The target is a DUF3006 domain-containing protein from Hyphomicrobiales.

Target sequence: MNEPIEIGFMAFLAEGREGIGAVRAVADGHIVIYVENGGEFSVPSSAIRSVHDDKVILDARHLDRRLLDAIGHAHDREDPKLVG

Starting minibinder sequence: MELRKEGIRVIIDEEKNVIEVFDDEGNLVYSDDPEKIGVPHLKIENMPGIKDPEFRRRLRILVRMIKENPELSPEEIIKILARLFRRFRRRNQ

Co-folded model of the target and the binder:
């Protein structure tokens, strides 16, 4: 069941984690995610785990390596809120 | 340019590349105007409204996306920002 995704939804790698970016565009079969300091990345609909409450939860195991690298660099340079 | 939706007002000055957001009581909630960032009583930490650090982080990300994507229409911009404010009001109340 596809929930409507709109530009501006925040993107996450898992529930309860910090947002990694925002939906920049929505197209048939994929969305485009803007990642701060990383640019824009295409994400296939098959890599979307869930959509709810203006959020898109992604499945990291199905994401392109370039996107994962961009997310990892941003994560490495921020406070470790997820540790602990 | 001035946009209004769901209890916020957004002022966009494309020439100065400045975006400011006001709540429905007229309080400045967000500004990236260099002239206001350096004013002590107008620091983001002292601005009224939603004080959640996660809200402020998401607002910064969305404002940056908006500034880097000139294809976004004014209607899309206000919709995006109003949605964030609505989301955090409900979650924190």
């Amino acid at each position: 069941m596809n929930e409507p995704i709109e530009i501006g939804f925040m993107a996450f790698l898992a529930e309860g984690r910090e947002g990694i970016g925002a939906v920049r565009a929505v197209a048939d079969g994929h969305i485009v995610i803007y990642v701060e300091n990383g640019g824009e990345f295409s994400v296939p609909s098959s890599a979307i785990r869930s959509v709810h409450d203006d959020k898109v939860i992604l499945d990291a195991r199905h994401l392109d390596r370039r996107l994962l690298d961009a997310i990892g660099h941003a994560h490495d340079r921020e406070d470790p809120k997820l540790v602990g | 340019m001035e946009l209004r939706k769901e209890g916020i007002r957004v002022i966009i000055d494309e020439e100065k590349n400045v975006i400011e957001v006001f709540d429905d009581e007229g309080n400045l909630v967000y500004s990236d105007d260099p002239e206001k960032i350096g004013v002590p009583h107008l620091k983001i930490e002292n601005m009224p409204g939603i004080k959640d650090p996660e809200f402020r982080r998401r607002l910064r990300i969305l404002v940056r996306m908006i500034k880097e994507n000139p294809e976004l229409s004014p209607e899309e911009i206000i919709k995006i920002l109003a949605r964030l404010f609505r989301r955090f009001r409900r979650r924190n109340q």

Every structure and outcome here is a computed prediction, not a measurement.

The first candidate, R64T, M65I and R90K, is predicted to be equivalent to the starting design, which remains the baseline. On binder helix 2, Thr64 gives up a salt bridge to target Glu36 but still touches target Tyr34, while Ile65 meets the same residues as the methionine. Binder position 90 makes no lasting contact either way.

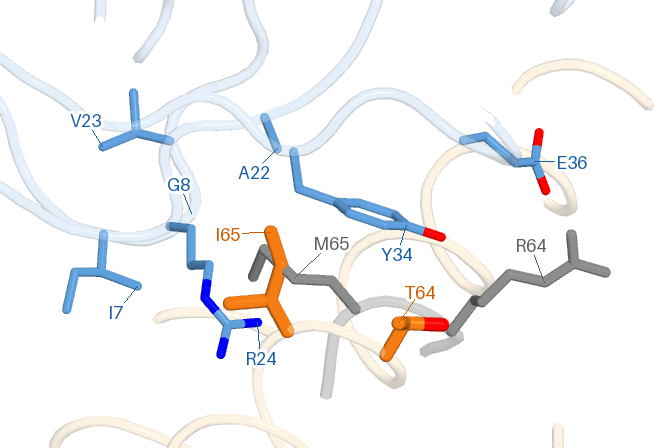
M65I and R64T near target Arg24, Tyr34 and Glu36, with old side chains gray, new ones orange and target residues blue. Dashes in these pictures mark polar contacts in a single prediction; only those that persist from model to model count as bonds in the text.

With K16R, E20D and E68R, the target is predicted to find the binder a tighter partner. Only position 68 is at the interface. Its glutamate simply rested on target Tyr34; arginine keeps that contact, pairs with target Glu40 and gains a hydrogen bond from its backbone to target Arg24. Better charge matching is a plausible cause, and all three substitutions enter the baseline.

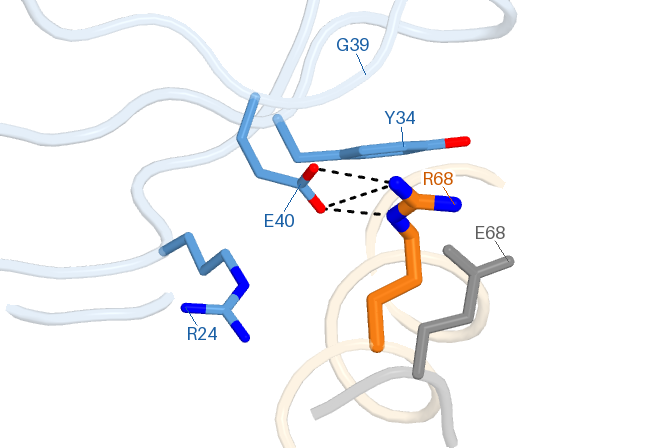
E68R with target Arg24, Tyr34 and Glu40.

After R58I, I61H and I80H, the binder is predicted to bind far more loosely, and no reliable complex emerges. In the baseline, Ile61 sits among target Met10, Gly21, Tyr34 and Glu36, and Ile80 covers target Ile7 and Gly8. Polar histidines may suit these largely nonpolar contacts poorly.

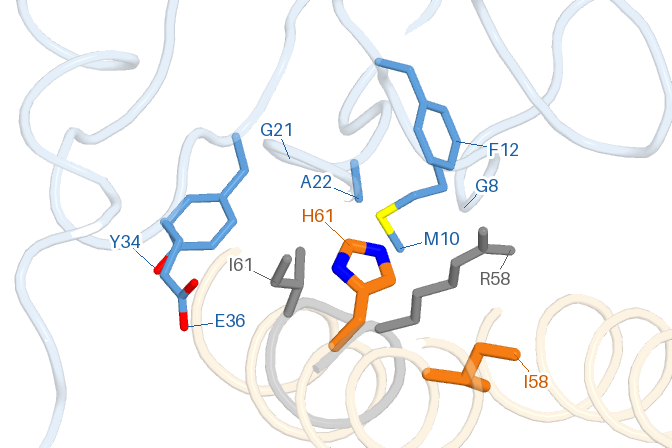
I61H and R58I laid onto the baseline pose, near target Met10, Gly21 and Tyr34.

The next candidate carries R58K, R60G, R68L and I80M, and the predicted outcome is essentially no change. Salt bridges from binder positions 60 and 68 to target Glu36 and Glu40 disappear, but Lys58, Leu68 and Met80 preserve the packing. Binder Arg57 picks up target Glu36, perhaps compensating. The baseline stands.

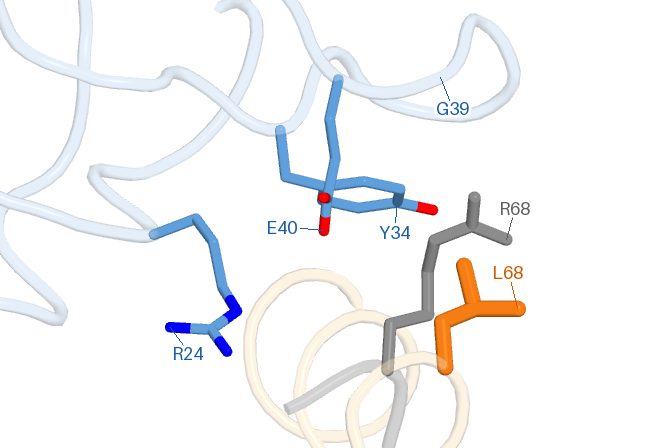
R68L beside target Arg24, Tyr34 and Glu40.

Together, M65V, N69D, K79N and R83W are expected to disfavor complex formation strongly. The binder cannot be placed with confidence, so only the old contacts offer clues. Binder Lys79 and Arg83 both paired with target Glu6, and Arg83 also hydrogen-bonded to the backbone of target Ile7. Neither replacement supplies a charge, which may be part of the cost.

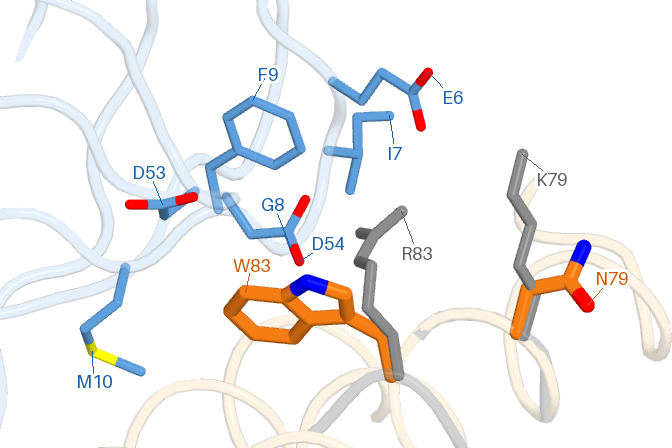
R83W and K79N laid onto the baseline pose, near target Glu6, Ile7 and Asp54.

Against the baseline, E54L, L62F and R64L give weaker predicted binding. Binder Leu54 reaches target Glu18, and Phe62 spreads beyond target Gly8 and Met10 onto Phe9 and Ala22. However, Leu64 cannot pair with target Glu36, binder Ile61 leaves target Met10, and binder Arg83 loses its hydrogen bond. The added bulk may unsettle neighboring contacts.

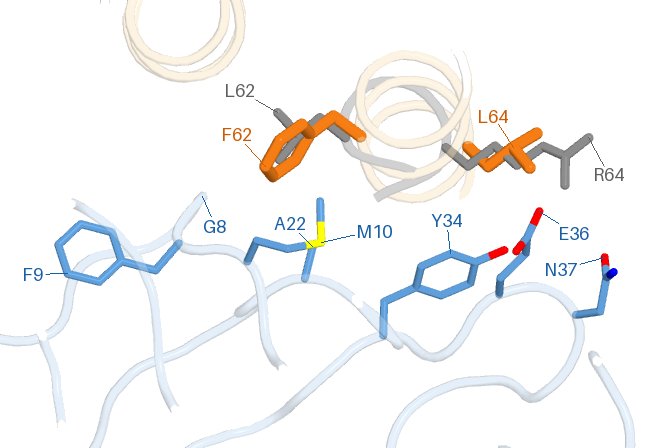
L62F and R64L with target Gly8, Met10, Tyr34 and Glu36.

If R64K, R68H and N69D are built in, the target is expected to find much the same partner. Binder Lys64 retains the bridge to target Glu36, while His68 stays on target Tyr34 without bridging to Glu40. Asp69 gains a salt bridge to target Arg24 but lies near that same acidic Glu40. The trades seem to cancel, and none is kept.

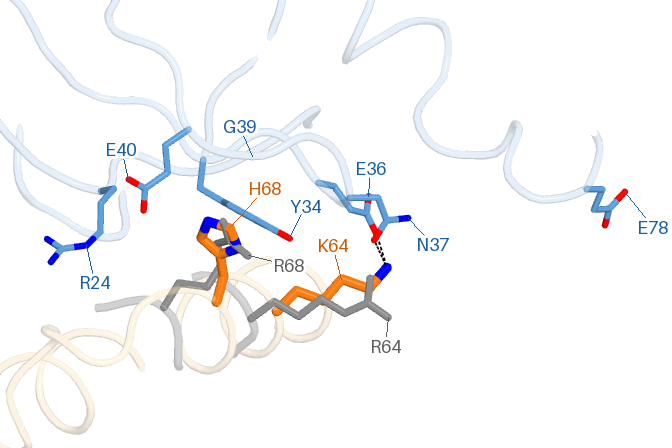
R64K and R68H near target Tyr34, Glu36, Asn37 and Glu40.

After R58A, L62N and V63A, the binder is predicted to bind more tightly. Binder Ala58 still touches target Met10 but removes a positive charge from beside target Lys55. Asn62 trades leucine's contact with Met10 for a hydrogen bond to the backbone of target Gly8, where the lack of a side chain eases access. Either could explain the gain, whereas binder position 63 is off the interface. All three are carried forward.

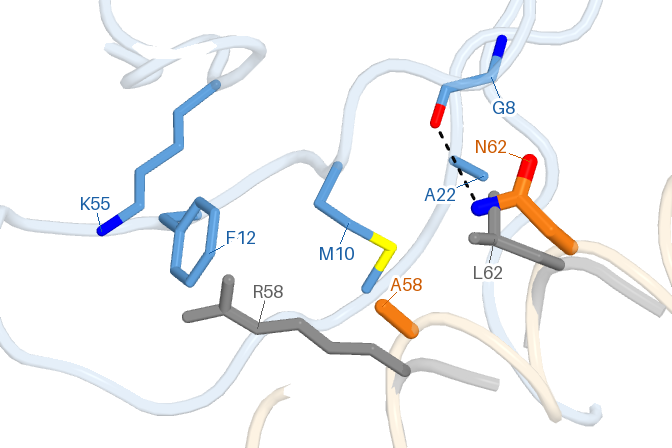
L62N and R58A with target Gly8, Met10 and Lys55.

The binder next receives E54K, R57N and I61M, and predicted binding declines. Arg57 had formed a salt bridge with target Glu18, which the short, neutral asparagine only grazes. Met61 shifts toward target Gly19 and Ile20, leaving Ala22, Tyr34 and Glu36. Binder Arg68 also loses its polar contacts, suggesting a disturbance along the helix.

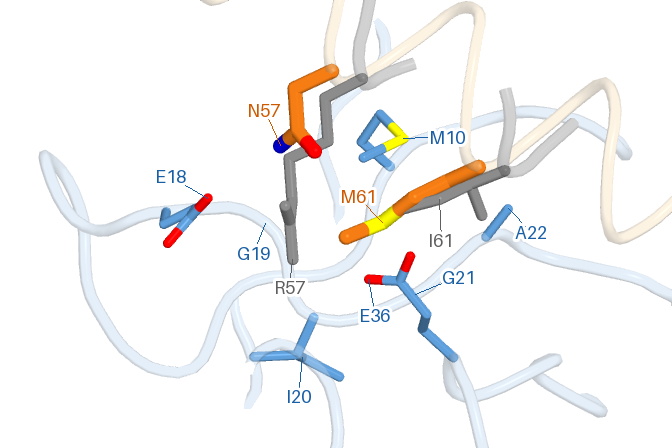
I61M and R57N near target Met10, Glu18, Gly19 and Ile20.

V18R, N62L and R68L are predicted to disfavor complex formation. Binder Leu62 regains target Met10 at the expense of the Gly8 hydrogen bond, Leu68 drops the bridge to target Glu40, and position 18 remains out of contact. Since R68L was tolerated in an earlier combination, suspicion leans toward position 62, though it is not isolated.

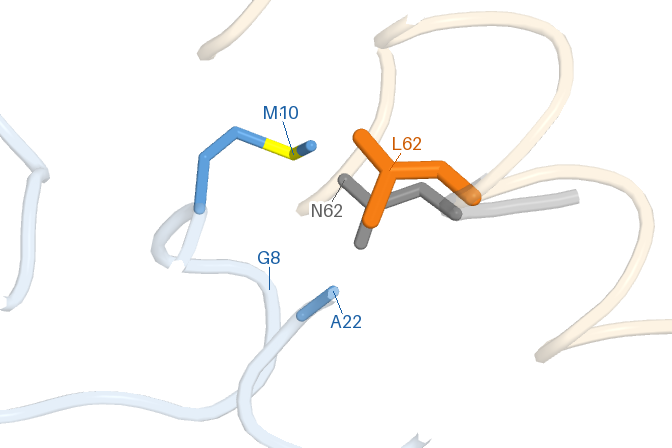
N62L beside target Gly8, Met10 and Ala22.

Compared with the baseline, D33R, P40V, L42R and K79R give stronger predicted binding. Their own contacts explain little: Arg79 loses the bridge to target Glu6, Val40 only brushes target Gly84, and the other two hold nothing. Elsewhere, though, the target's C-terminal tail gains contacts, with binder Tyr30 against target Gly84, binder Ser31 bonded to it backbone to backbone, and binder Ile37 against target Leu82. The substitutions may indirectly help helix 1 and strand 4 receive the tail. All four join the baseline.

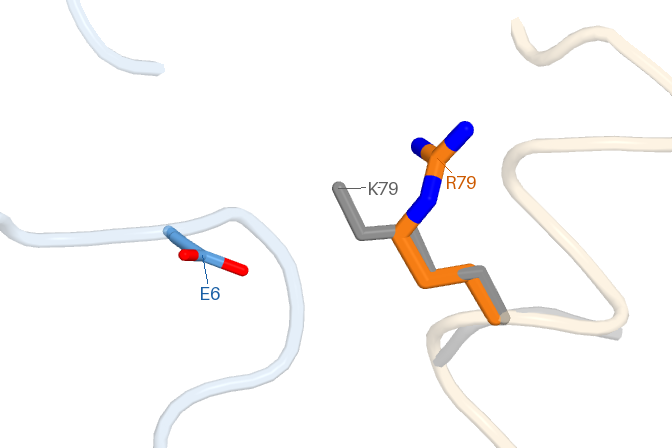
K79R and target Glu6.

With V18E, I37R and H41R, the target is predicted to find a looser partner. Binder Ile37 had lain against target Leu82, Val83 and Gly84, while His41 hydrogen-bonded to the backbone of target Pro80 and Val83. Neither arginine holds on, and other contacts with Gly84 go too. Long, charged side chains seem ill suited to these two sites.

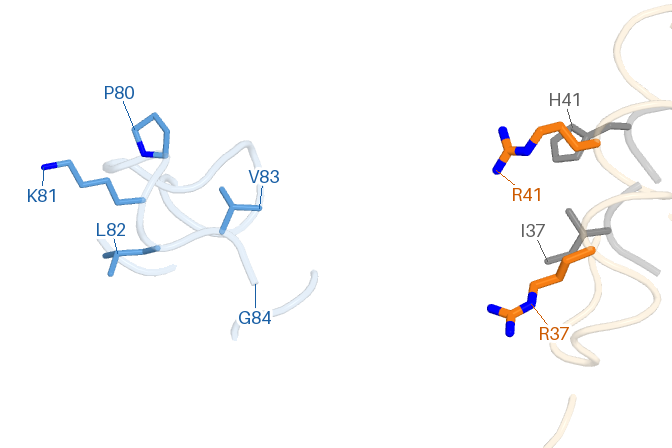
H41R and I37R with target Pro80 through Gly84.

After I37M, A58F and R60L, the binder is expected to bind much more loosely. Phe58 adds a contact with target Phe12, but Met37 lets go of the tail, and Leu60 forfeits salt bridges to target Glu36 and Glu78 along with a contact to Val83. Binder Arg60 was dispensable earlier, but may matter more now that it helps hold the tail.

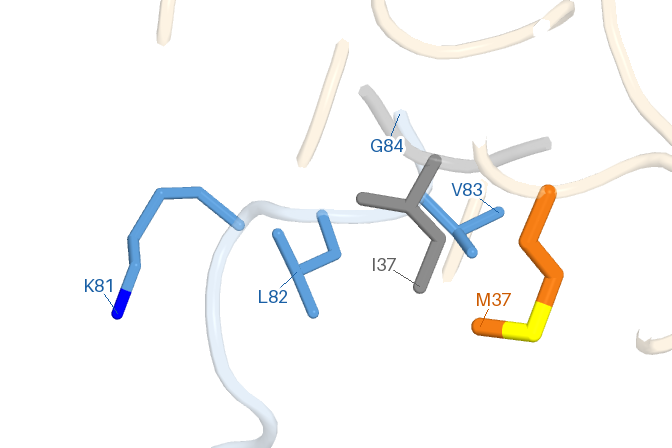
I37M near target Leu82, Val83 and Gly84.

Another candidate combines H41R, A58E and R68A, and the result is a large predicted decline. Binder Arg41 again fails to replace histidine's hydrogen bonds to the tail. Ala68 loses the bridge to target Glu40 and hardly reaches Tyr34, while Glu58 puts a charge against nonpolar target Met10. These costs may add up.

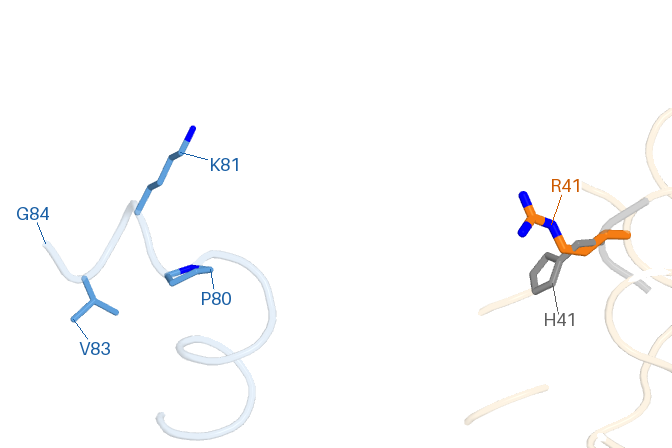
H41R beside target Pro80, Lys81 and Val83.

Y30D, R57W and R68L are predicted to weigh heavily against complex formation. Binder Asp30 loses the tyrosine's contact with target Gly84, and binder Ser31 and Ile37 lose tail contacts as well. Trp57 finds target Met10 and Ile20 and a hydrogen bond to Glu36, apparently too little to offset this and the lost bridges to target Glu18 and Glu40.

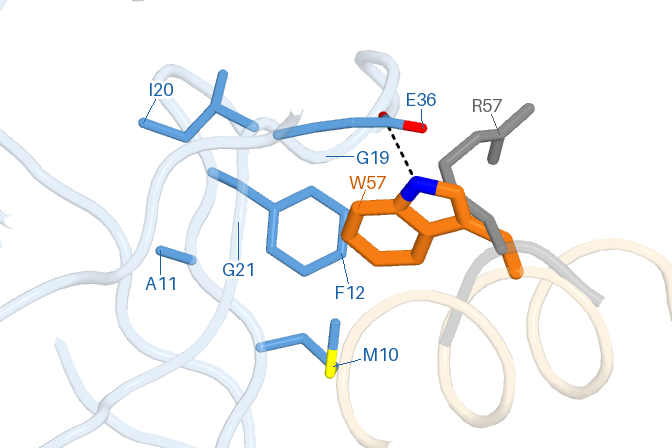
R57W with target Met10, Gly19, Ile20 and Glu36.

Set against the baseline, A58I, I61L and M65V give far weaker modelled binding. Binder Ile58 keeps target Met10, but Leu61 loses target Ala22, and the shorter Val65 no longer reaches target Ile7 or Tyr34. Tail contacts also slip. All three side chains remain hydrophobic, so shape probably matters along this face of the helix.

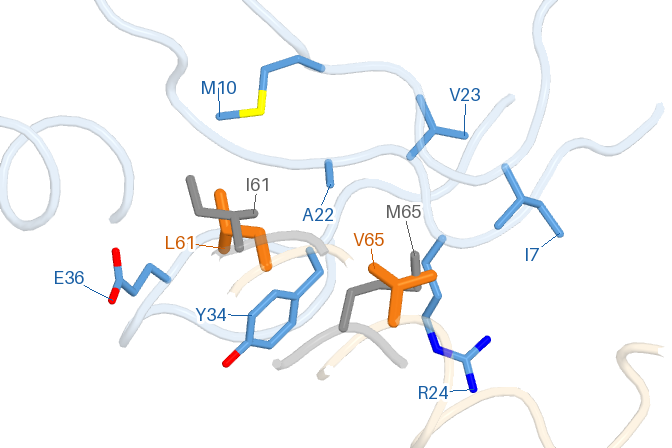
I61L and M65V among target Ile7, Ala22, Arg24 and Tyr34.

If H41M, N69W and R87K are introduced, the target is expected to find a much looser partner. Each removes polar contacts: binder Met41 releases the tail, Trp69 touches target Arg24 without asparagine's hydrogen bonds, and Lys87 stays against target Asp53 and Asp54 without arginine's salt bridges. Their shares of the loss cannot be separated.

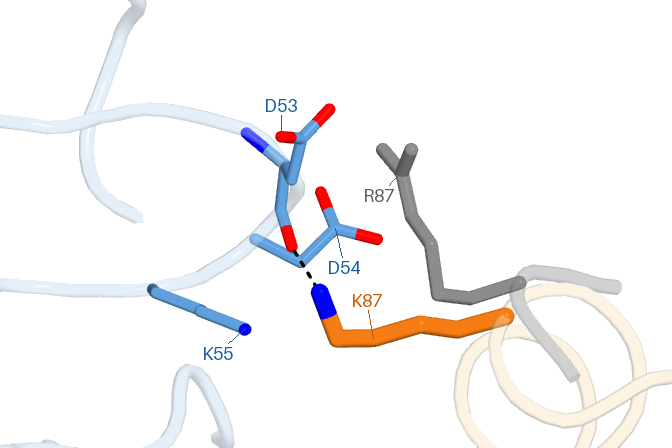
R87K near target Asp53, Asp54 and Lys55.

After V29L, N46F and N62L, the binder is predicted to bind far more loosely. Binder Leu62 again sacrifices the hydrogen bond to target Gly8, and position 46 contacts nothing on the target. Leu29 loses only a glancing touch of target Gly84, yet binder Tyr30, Ser31 and Ile37 all lose tail contacts, so some of the damage may be indirect.

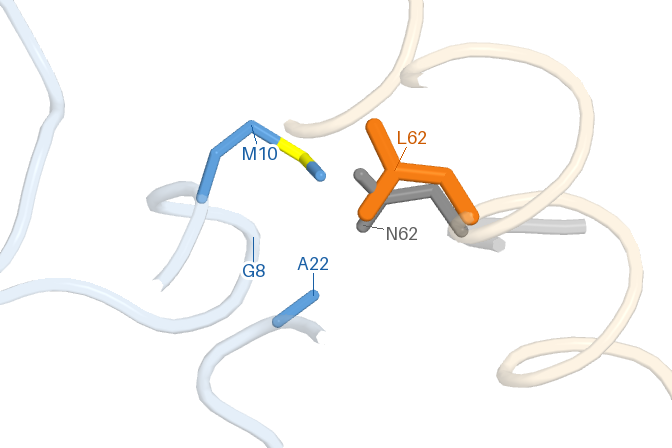
N62L with target Gly8, Met10 and Ala22.

The best design therefore carries K16R, E20D, D33R, P40V, L42R, R58A, L62N, V63A, E68R and K79R. It is predicted to bind far better than the start, with a confidently modelled interface.

Final sequence: MELRKEGIRVIIDEERNVIDVFDDEGNLVYSDRPEKIGVVHRKIENMPGIKDPEFRRALRINARMIKRNPELSPEEIIRILARLFRRFRRRNQ

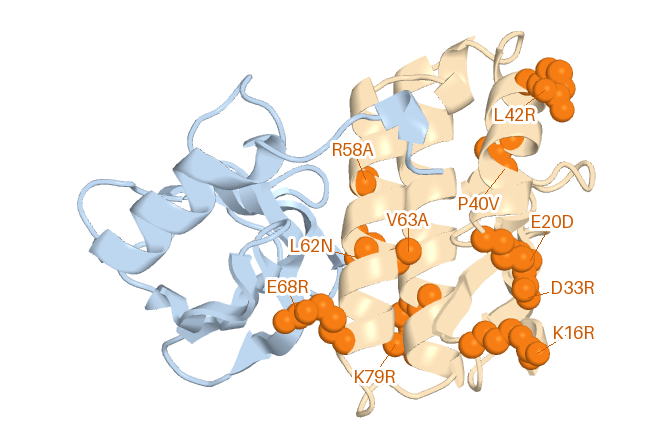
The final complex, with the target pale blue, the binder pale orange and side chains that differ from the start as orange spheres.

The predictions favor a binder whose helix 2 fits closely over target Ile7, Met10, Ala22 and Tyr34, with isoleucine at 61 and methionine at 65. Beside them, they favor a small, neutral residue at 58 and an asparagine at 62 that can bond to the backbone of target Gly8. Around this center, binder arginines answer the target's acids: Arg57 meets Glu18, Arg60 and Arg64 meet Glu36 and Glu78, Arg68 meets Glu40, Arg83 meets Glu6, and Arg87 meets Asp53 and Asp54, although some bridges can be traded away.

They also favor holding the target's tail through binder Tyr30, the Ser31 backbone, a branched hydrophobic Ile37 and a hydrogen-bonding His41. Every candidate that loosened this hold fared worse. With the caution that substitutions always came in groups, the predictions argue against replacing these tail contacts, putting polar or shorter side chains in the hydrophobic center, and giving up hydrogen bonds for extra hydrophobic bulk.